Interviewer: The target is the Tetracyclin repressor-like C-terminal domain-containing protein from Cellulomonas uda.

Target sequence: MTRARLDVASVTAWWRVFLTKPGHVDQLDAIGGPRRAHRLADQIRVVAVNAEGPTAATQLRAAGEALLVSAWLRATRRGAPGGAPTPPVGFDVAVTALAGLYLIDEAFRLIAEGSTRDTS

Starting nanobody: EVQLQASGGGLVQAGGSLRLSCAASGRTSRIFTMAWFRQAPGKEREFVTAIRWYIGIASYTDSVKGRFTISRDNAKNTVYLEMNSLKPEDTAVYYCATSTRGFLGFKYSEGDMDYWGQGTQVTVSS

In silico complex, binder last:
Amino acid sequence: MTRARLDVASVTAWWRVFLTKPGHVDQLDAIGGPRRAHRLADQIRVVAVNAEGPTAATQLRAAGEALLVSAWLRATRRGAPGGAPTPPVGFDVAVTALAGLYLIDEAFRLIAEGSTRDTS
Amino acid sequence: EVQLQASGGGLVQAGGSLRLSCAASGRTSRIFTMAWFRQAPGKEREFVTAIRWYIGIASYTDSVKGRFTISRDNAKNTVYLEMNSLKPEDTAVYYCATSTRGFLGFKYSEGDMDYWGQGTQVTVSS
Repeated sequence: MTRARLDVASVTAWWRVFLTKPGHVDQLDAIGGPRRAHRLADQIRVVAVNAEGPTAATQLRAAGEALLVSAWLRATRRGAPGGAPTPPVGFDVAVTALAGLYLIDEAFRLIAEGSTRDTS
Repeated sequence: EVQLQASGGGLVQAGGSLRLSCAASGRTSRIFTMAWFRQAPGKEREFVTAIRWYIGIASYTDSVKGRFTISRDNAKNTVYLEMNSLKPEDTAVYYCATSTRGFLGFKYSEGDMDYWGQGTQVTVSS
């Protein structure tokens, strides 16, 4: 039994390709996927960021990466080769990945905002 | 808080190409999304395309898919709109806009935008 080594950068790249295909964007949009992902990301943001932990950006990035990995594992569990199901069979998985990217996007924004303040 | 400057418009023949630029200044760290809208004579302003500022996911209205490409250069705080295979129907004033609110979707309405640039005229002759 081969244990696949997860590389978060590779998983993130895979989701970016998946989510930029026009047909996938349209299907996710049609079911309210982005709004559902935003709602999930907001819920996670509230519980994931701890004043006693690392920076907010670090904690959001970690939470976002965990969602991307979790979604990727779920997407590949169903016999991924030749298992390209039609919507809605991937909806919760894709929504989870979108929420992960949202949290990572927020983390990058916080880092950029901190850099701007340091220079002014 | 965010200032936007659109440029690159002009007159081209049908089938031609143009590249628009939208430069952002001010509190650009607050940007989540940069978008292009357009307003043809006698029509309401409509969504054309958008790109997520940090993660680079782009979306397009159906009428421009395959012809228009949005891209970003975060080091220059600038987005570009490459317009190819232009049609007379693409004639409009093109506006760039930004949303500083979270990830709401792939397509946007005017009400989703927080800051607007000056328009740049694109005219496609037959």

Designer: All structures and binding outcomes here are computed predictions, not laboratory measurements.

Interviewer: Numbering each chain sequentially, what do Y54R in CDR2 and F103H and L104P in CDR3 do?

Designer: Predicted affinity is higher, and this mutant becomes the template for further changes. Binder Y54 lies against target F108, R109 and A112; the arginine keeps F108, reaches acidic D105 and forms a backbone hydrogen bond to R16. Binder H103 gives up target Y102, while the proline meets target R35 and H38, bonding backbone to backbone with R35. No single mutation can be credited.

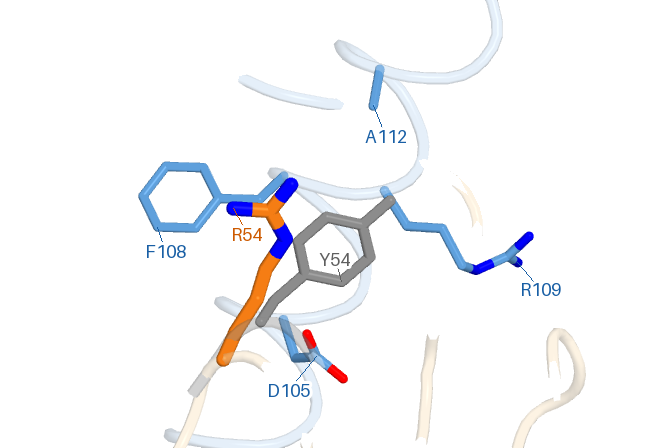
Y54R beside target D105, F108, R109 and A112, with the old side chain gray, the new one orange and target residues blue. In every panel, a dashed line is a polar contact in that particular model; the text counts only contacts that most of the models share.

Interviewer: What about R54D?

Designer: It is predicted to be strongly deleterious. The arginine rests on target D105 and F108, whereas the mutant cannot be placed reliably. Aspartate is shorter and negative, so repulsion from target D105 is a plausible cause.

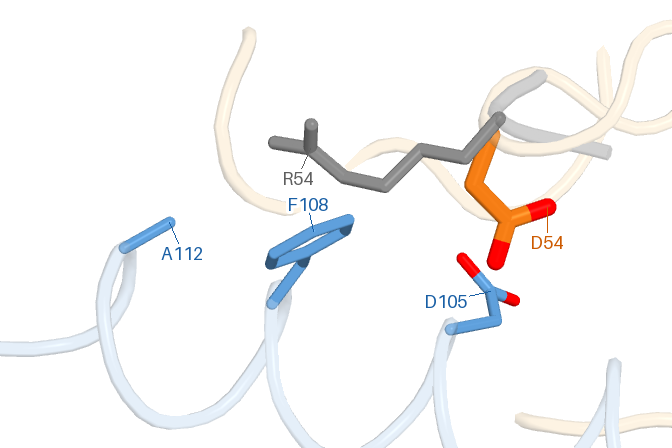
R54D in an overlay, with target D105, F108 and A112.

Interviewer: And G105R, in CDR3?

Designer: This is expected to enhance affinity, and it joins the template. Glycine and arginine both only graze target P34, though binder I57 gains contact with target V25. Replacing a flexible glycine may steady the loop, but the local contacts offer no explanation.

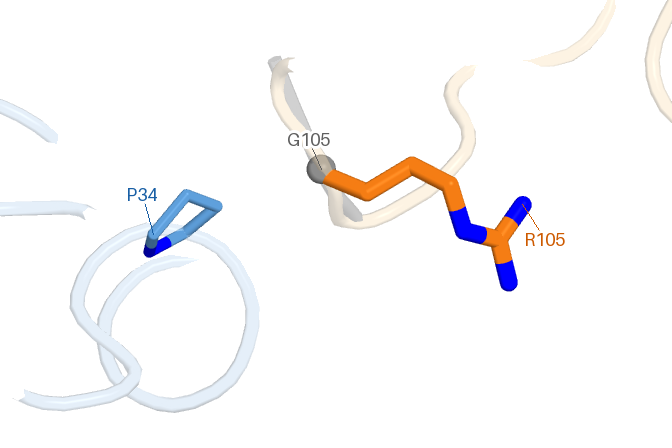
G105R beside target P34.

Interviewer: How does G56K in CDR2 fare?

Designer: It is predicted to be neutral, so the template stays. Either residue just brushes target T20, suggesting the lysine has room but little to do. Binder I55 loses its backbone hydrogen bond to target R16 at no evident cost.

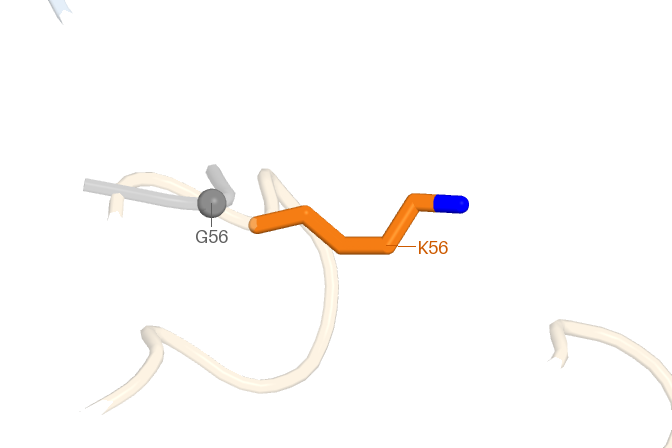
G56K, with no target residue near enough to draw.

Interviewer: What happens next door with I57L?

Designer: The mutant is inferior by the score. Isoleucine sits against target L19 and V25, while leucine meets T20 and L101 instead. Binder R54 also loses its salt bridge to target D105, and binder I55 leaves target Y102. The two side chains are the same size, so their different branching probably changes how the loop sits.

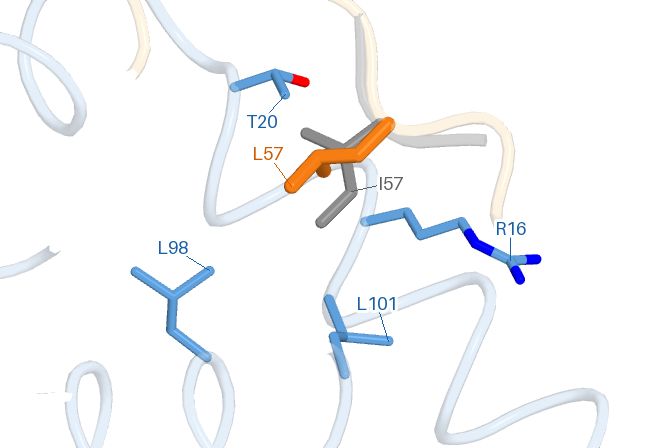
I57L in an overlay, with target R16, T20, L98 and L101.

Interviewer: Suppose G56K comes with S99A and E110P in CDR3?

Designer: Predicted affinity is lower. Binder position 56 still skims target T20, and neither CDR3 position holds a contact before or after. Binder I57 loses target V25, and the binder's framework D62 approaches the similarly charged target D26. Proline may constrain CDR3 unfavorably, but its effect is not isolated.

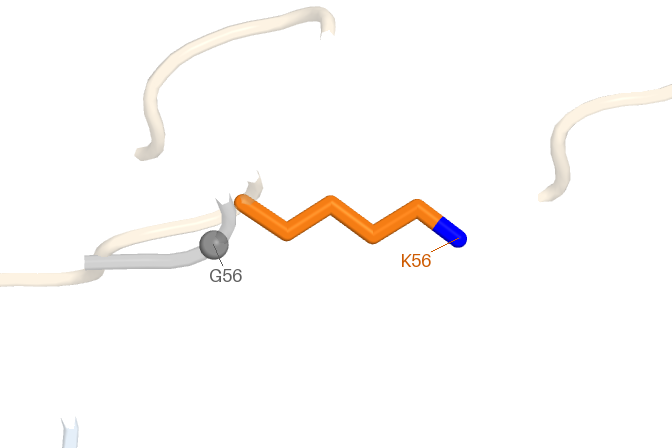
G56K in the triple mutant, with no target residue near enough to draw.

Interviewer: What do P104L, R105G and F106Y do in CDR3?

Designer: They make the nanobody much less likely to bind, by the model. In the template, binder P104 leans on target R35 and H38, and binder F106 nestles among target V25, L28, D29, P34 and L98. The mutant has no dependable placement. A tyrosine hydroxyl may suit that largely nonpolar patch poorly, but the other two mutations also undo earlier changes.

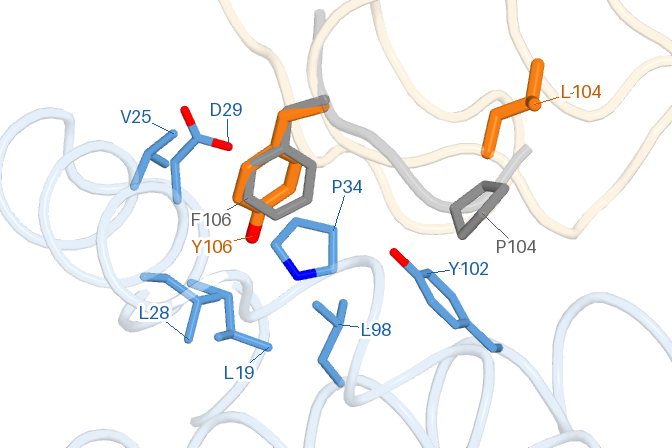
F106Y and P104L with target V25, L28, D29, P34 and L98.

Interviewer: How about R27K and R30I in CDR1, with F106E?

Designer: The set is expected to reduce affinity sharply. Both arginines have only marginal contact with target E113, whereas binder F106 covers the hydrophobic patch. No convincing complex emerges, possibly because glutamate puts a negative charge among nonpolar side chains and beside target D29.

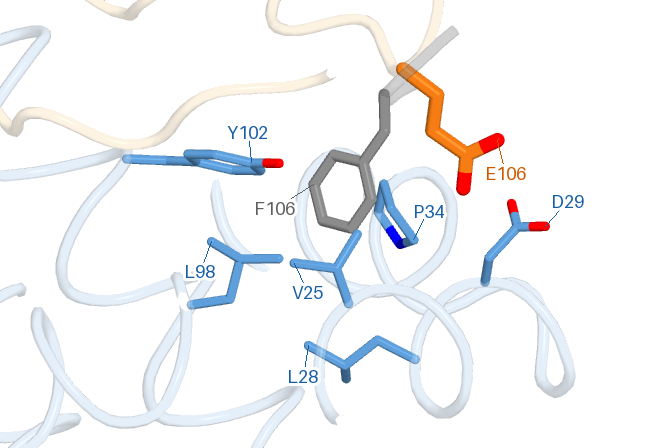
F106E among target V25, L28, D29, P34 and L98.

Interviewer: What comes of R105N?

Designer: Predicted affinity is about the same, and the template keeps arginine. Asparagine trades a glancing touch on target P34 for a hydrogen bond to R35, while binder R52 loses its salt bridge with target D105. These may offset each other, and positive charge seems unnecessary at binder position 105.

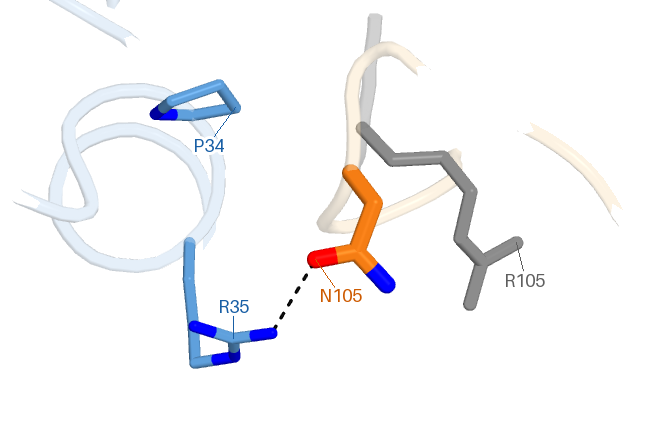
R105N beside target P34 and R35.

Interviewer: And I55R, I57H and F106I together?

Designer: That mutant is far inferior by the score, and it docks differently. Binder I55 normally contacts target L101, Y102 and D105; the arginine instead forms a salt bridge with target D26. Binder position 57 moves from target L19 and V25 to D29, and binder 106 keeps only P34 of its patch, adding target R35 and H38. The new contacts apparently cannot replace the lost hydrophobic packing.

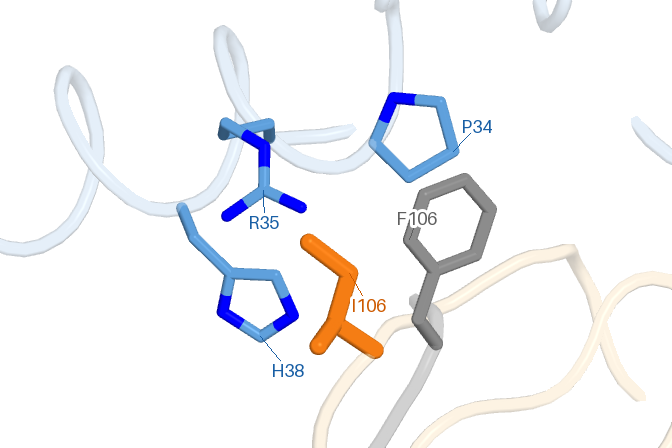
F106I in an overlay, with target P34, R35 and H38.

Interviewer: What is the effect of S29D in CDR1 with G102Q and F106H in CDR3?

Designer: They are predicted to be deleterious. The first two firm up faint contacts: the aspartate rests on target A112, and the glutamine hydrogen-bonds to the backbone of target Y102. Histidine bonds to target D29 and keeps P34, but loses V25, L28 and L98. This suggests that covering the nonpolar patch matters more than adding hydrogen bonds.

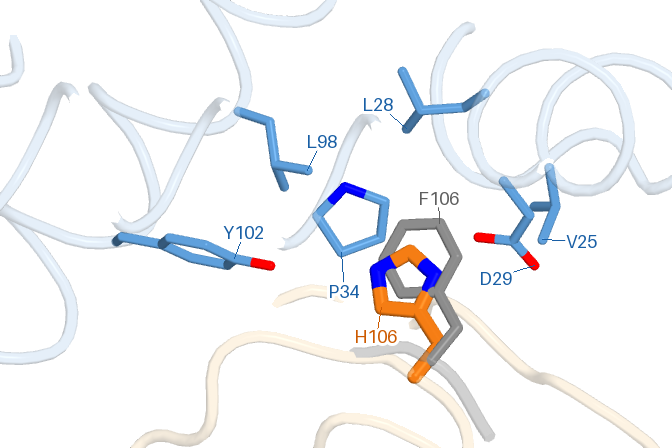
F106H among target V25, L28, D29, P34 and L98.

Interviewer: Where do R52E in CDR2, R54Y and P104L lead?

Designer: To a much lower predicted affinity. Binder R52 and R54 each form a salt bridge with target D105, and this mutant removes both, along with the proline that meets target R35 and H38. Its position on the target is uncertain. Losing both positive charges while adding an acid may be responsible, though the effects cannot be separated.

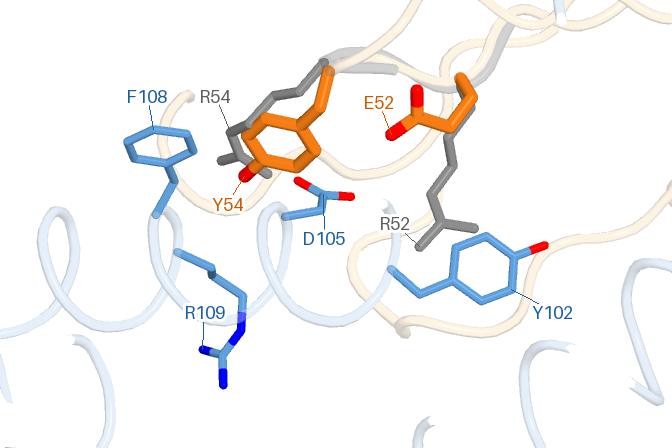
R54Y and R52E in an overlay, with target Y102, D105, F108 and R109.

Interviewer: What about R30S alone?

Designer: It is level with the template by the score and is not kept. A slight touch on target E113 becomes a backbone hydrogen bond, while binder I57 loses target V25. The arginine side chain appears dispensable.

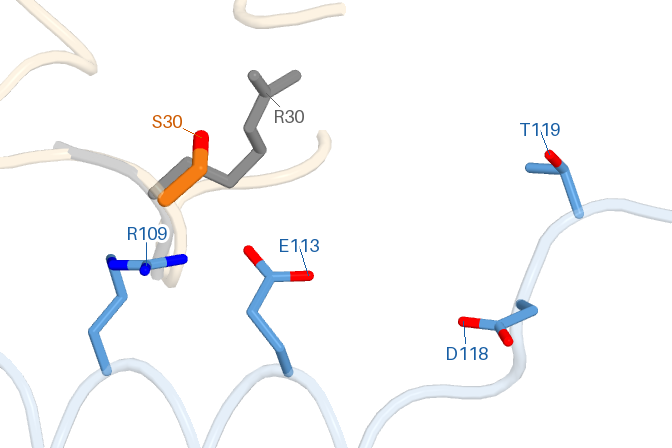
R30S near target R109, E113, D118 and T119.

Interviewer: And F32L, also in CDR1?

Designer: By the model, this mutant is less likely to bind. Phenylalanine spans target D105 and R109, but leucine reaches only R109. The nanobody shifts: its R52 slips off target Y102 toward D105, and its R54 loses the salt bridge. In this template, the larger ring may help position CDR2.

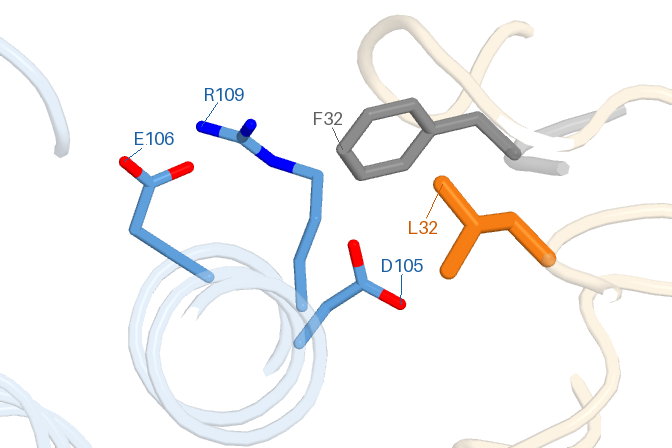
F32L beside target D105, E106 and R109.

Interviewer: How do R52D, G56K and S99A fare together?

Designer: They are predicted to be strongly beneficial, and all three enter the template. The contacts do not explain it. Binder D52 loses the arginine's salt bridge to target D105 and scarcely reaches target Y102, while binder K56 and A99 make no lasting contact. Binder R54 even ends up near the positive target R109. The other two mutations bring no gain in earlier mutants, which hints at R52D, but it is never tried alone.

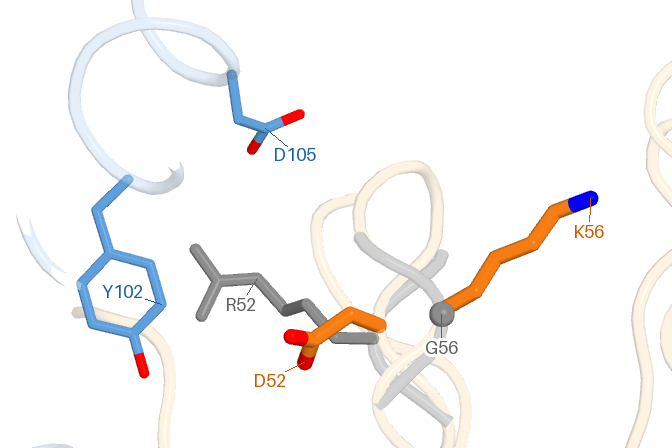
R52D and G56K with target Y102 and D105.

Interviewer: What follows from I57P, H103L and P104F?

Designer: Predicted affinity is far lower, with no trustworthy docking. In this template, binder I57 rests on target L19, binder H103 has no stable partner and binder P104 just grazes target P34. Adding a proline to one loop and removing one from another could reshape both.

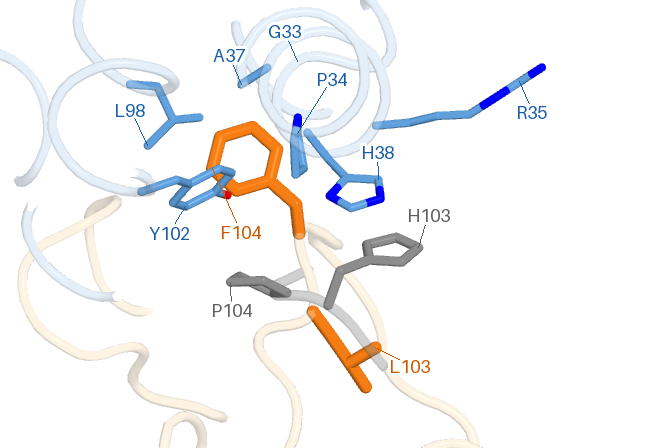
P104F and H103L in an overlay, with target P34, R35, H38 and Y102.

Interviewer: What about F32Y, R54G and R105H?

Designer: These are expected to reduce affinity greatly. Binder F32 has no steady contact in this template, whereas tyrosine meets target H38 and Y102 and hydrogen-bonds to R45. Histidine reaches target D29. But the nanobody shifts, glycine cannot keep the salt bridge to target D105, and binder I55 loses target R16, L101 and Y102. Those losses seem to outweigh the gains.

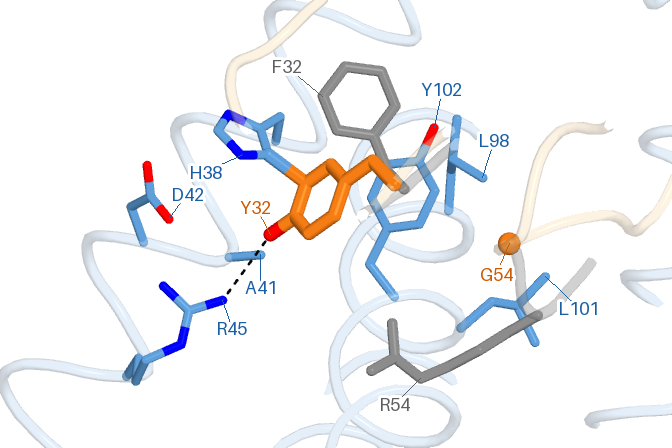
R54G and F32Y in an overlay, with target H38, R45, L101 and Y102.

Interviewer: And K56R and A58P in CDR2, with F106E?

Designer: The mutant is much less likely to bind, by the model, and finds no reliable placement. Binder K56 has no steady contact to lose, and binder A58 only brushes target V25. Glutamate again replaces the ring on the hydrophobic patch, a likely cause, though proline could also distort the backbone.

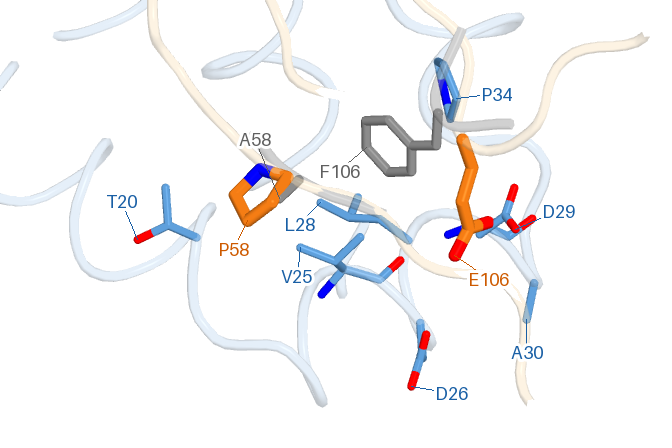
F106E and A58P in an overlay, with target V25, D26, L28, D29 and P34.

Interviewer: Which design is best overall?

Designer: The template carrying R52D, Y54R, G56K, S99A, F103H, L104P and G105R. It is far superior to the start by the score, and its interface is predicted with confidence.

Final sequence: EVQLQASGGGLVQAGGSLRLSCAASGRTSRIFTMAWFRQAPGKEREFVTAIDWRIKIASYTDSVKGRFTISRDNAKNTVYLEMNSLKPEDTAVYYCATATRGHPRFKYSEGDMDYWGQGTQVTVSS

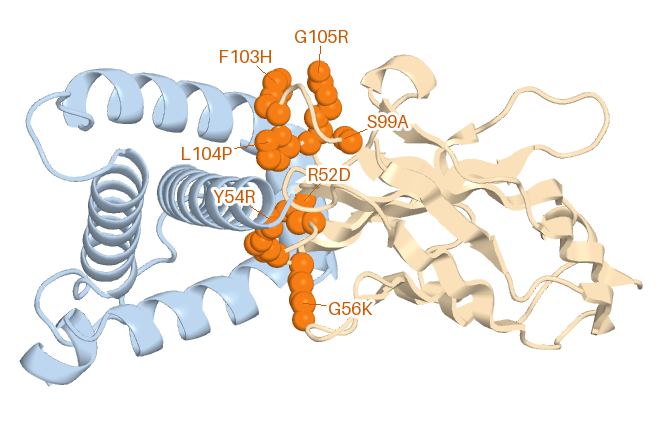
The final complex, with the target pale blue, the binder pale orange and side chains that differ from the start as orange spheres.

Interviewer: What does this target want from a binder?

Designer: The predictions favor hydrophobic packing on its helices, with one well-placed salt bridge. At binder position 106 they favor phenylalanine, covering target V25, L28, D29, P34 and L98. Every mutant replacing it does worse, although each carries other mutations too.

In CDR2 they favor isoleucine at 55, against target L101 and Y102 with its backbone bonded to R16, and isoleucine at 57, against target L19, where even leucine is inferior. Binder position 54 does best with arginine, paired with target D105. A second positive charge at binder 52 appears unnecessary, and binder positions 30, 56 and 105 tolerate some change.

The predictions disfavor an acid at binder 54, and combinations that put polar or charged residues on the hydrophobic anchors, even when those gain hydrogen bonds or a salt bridge.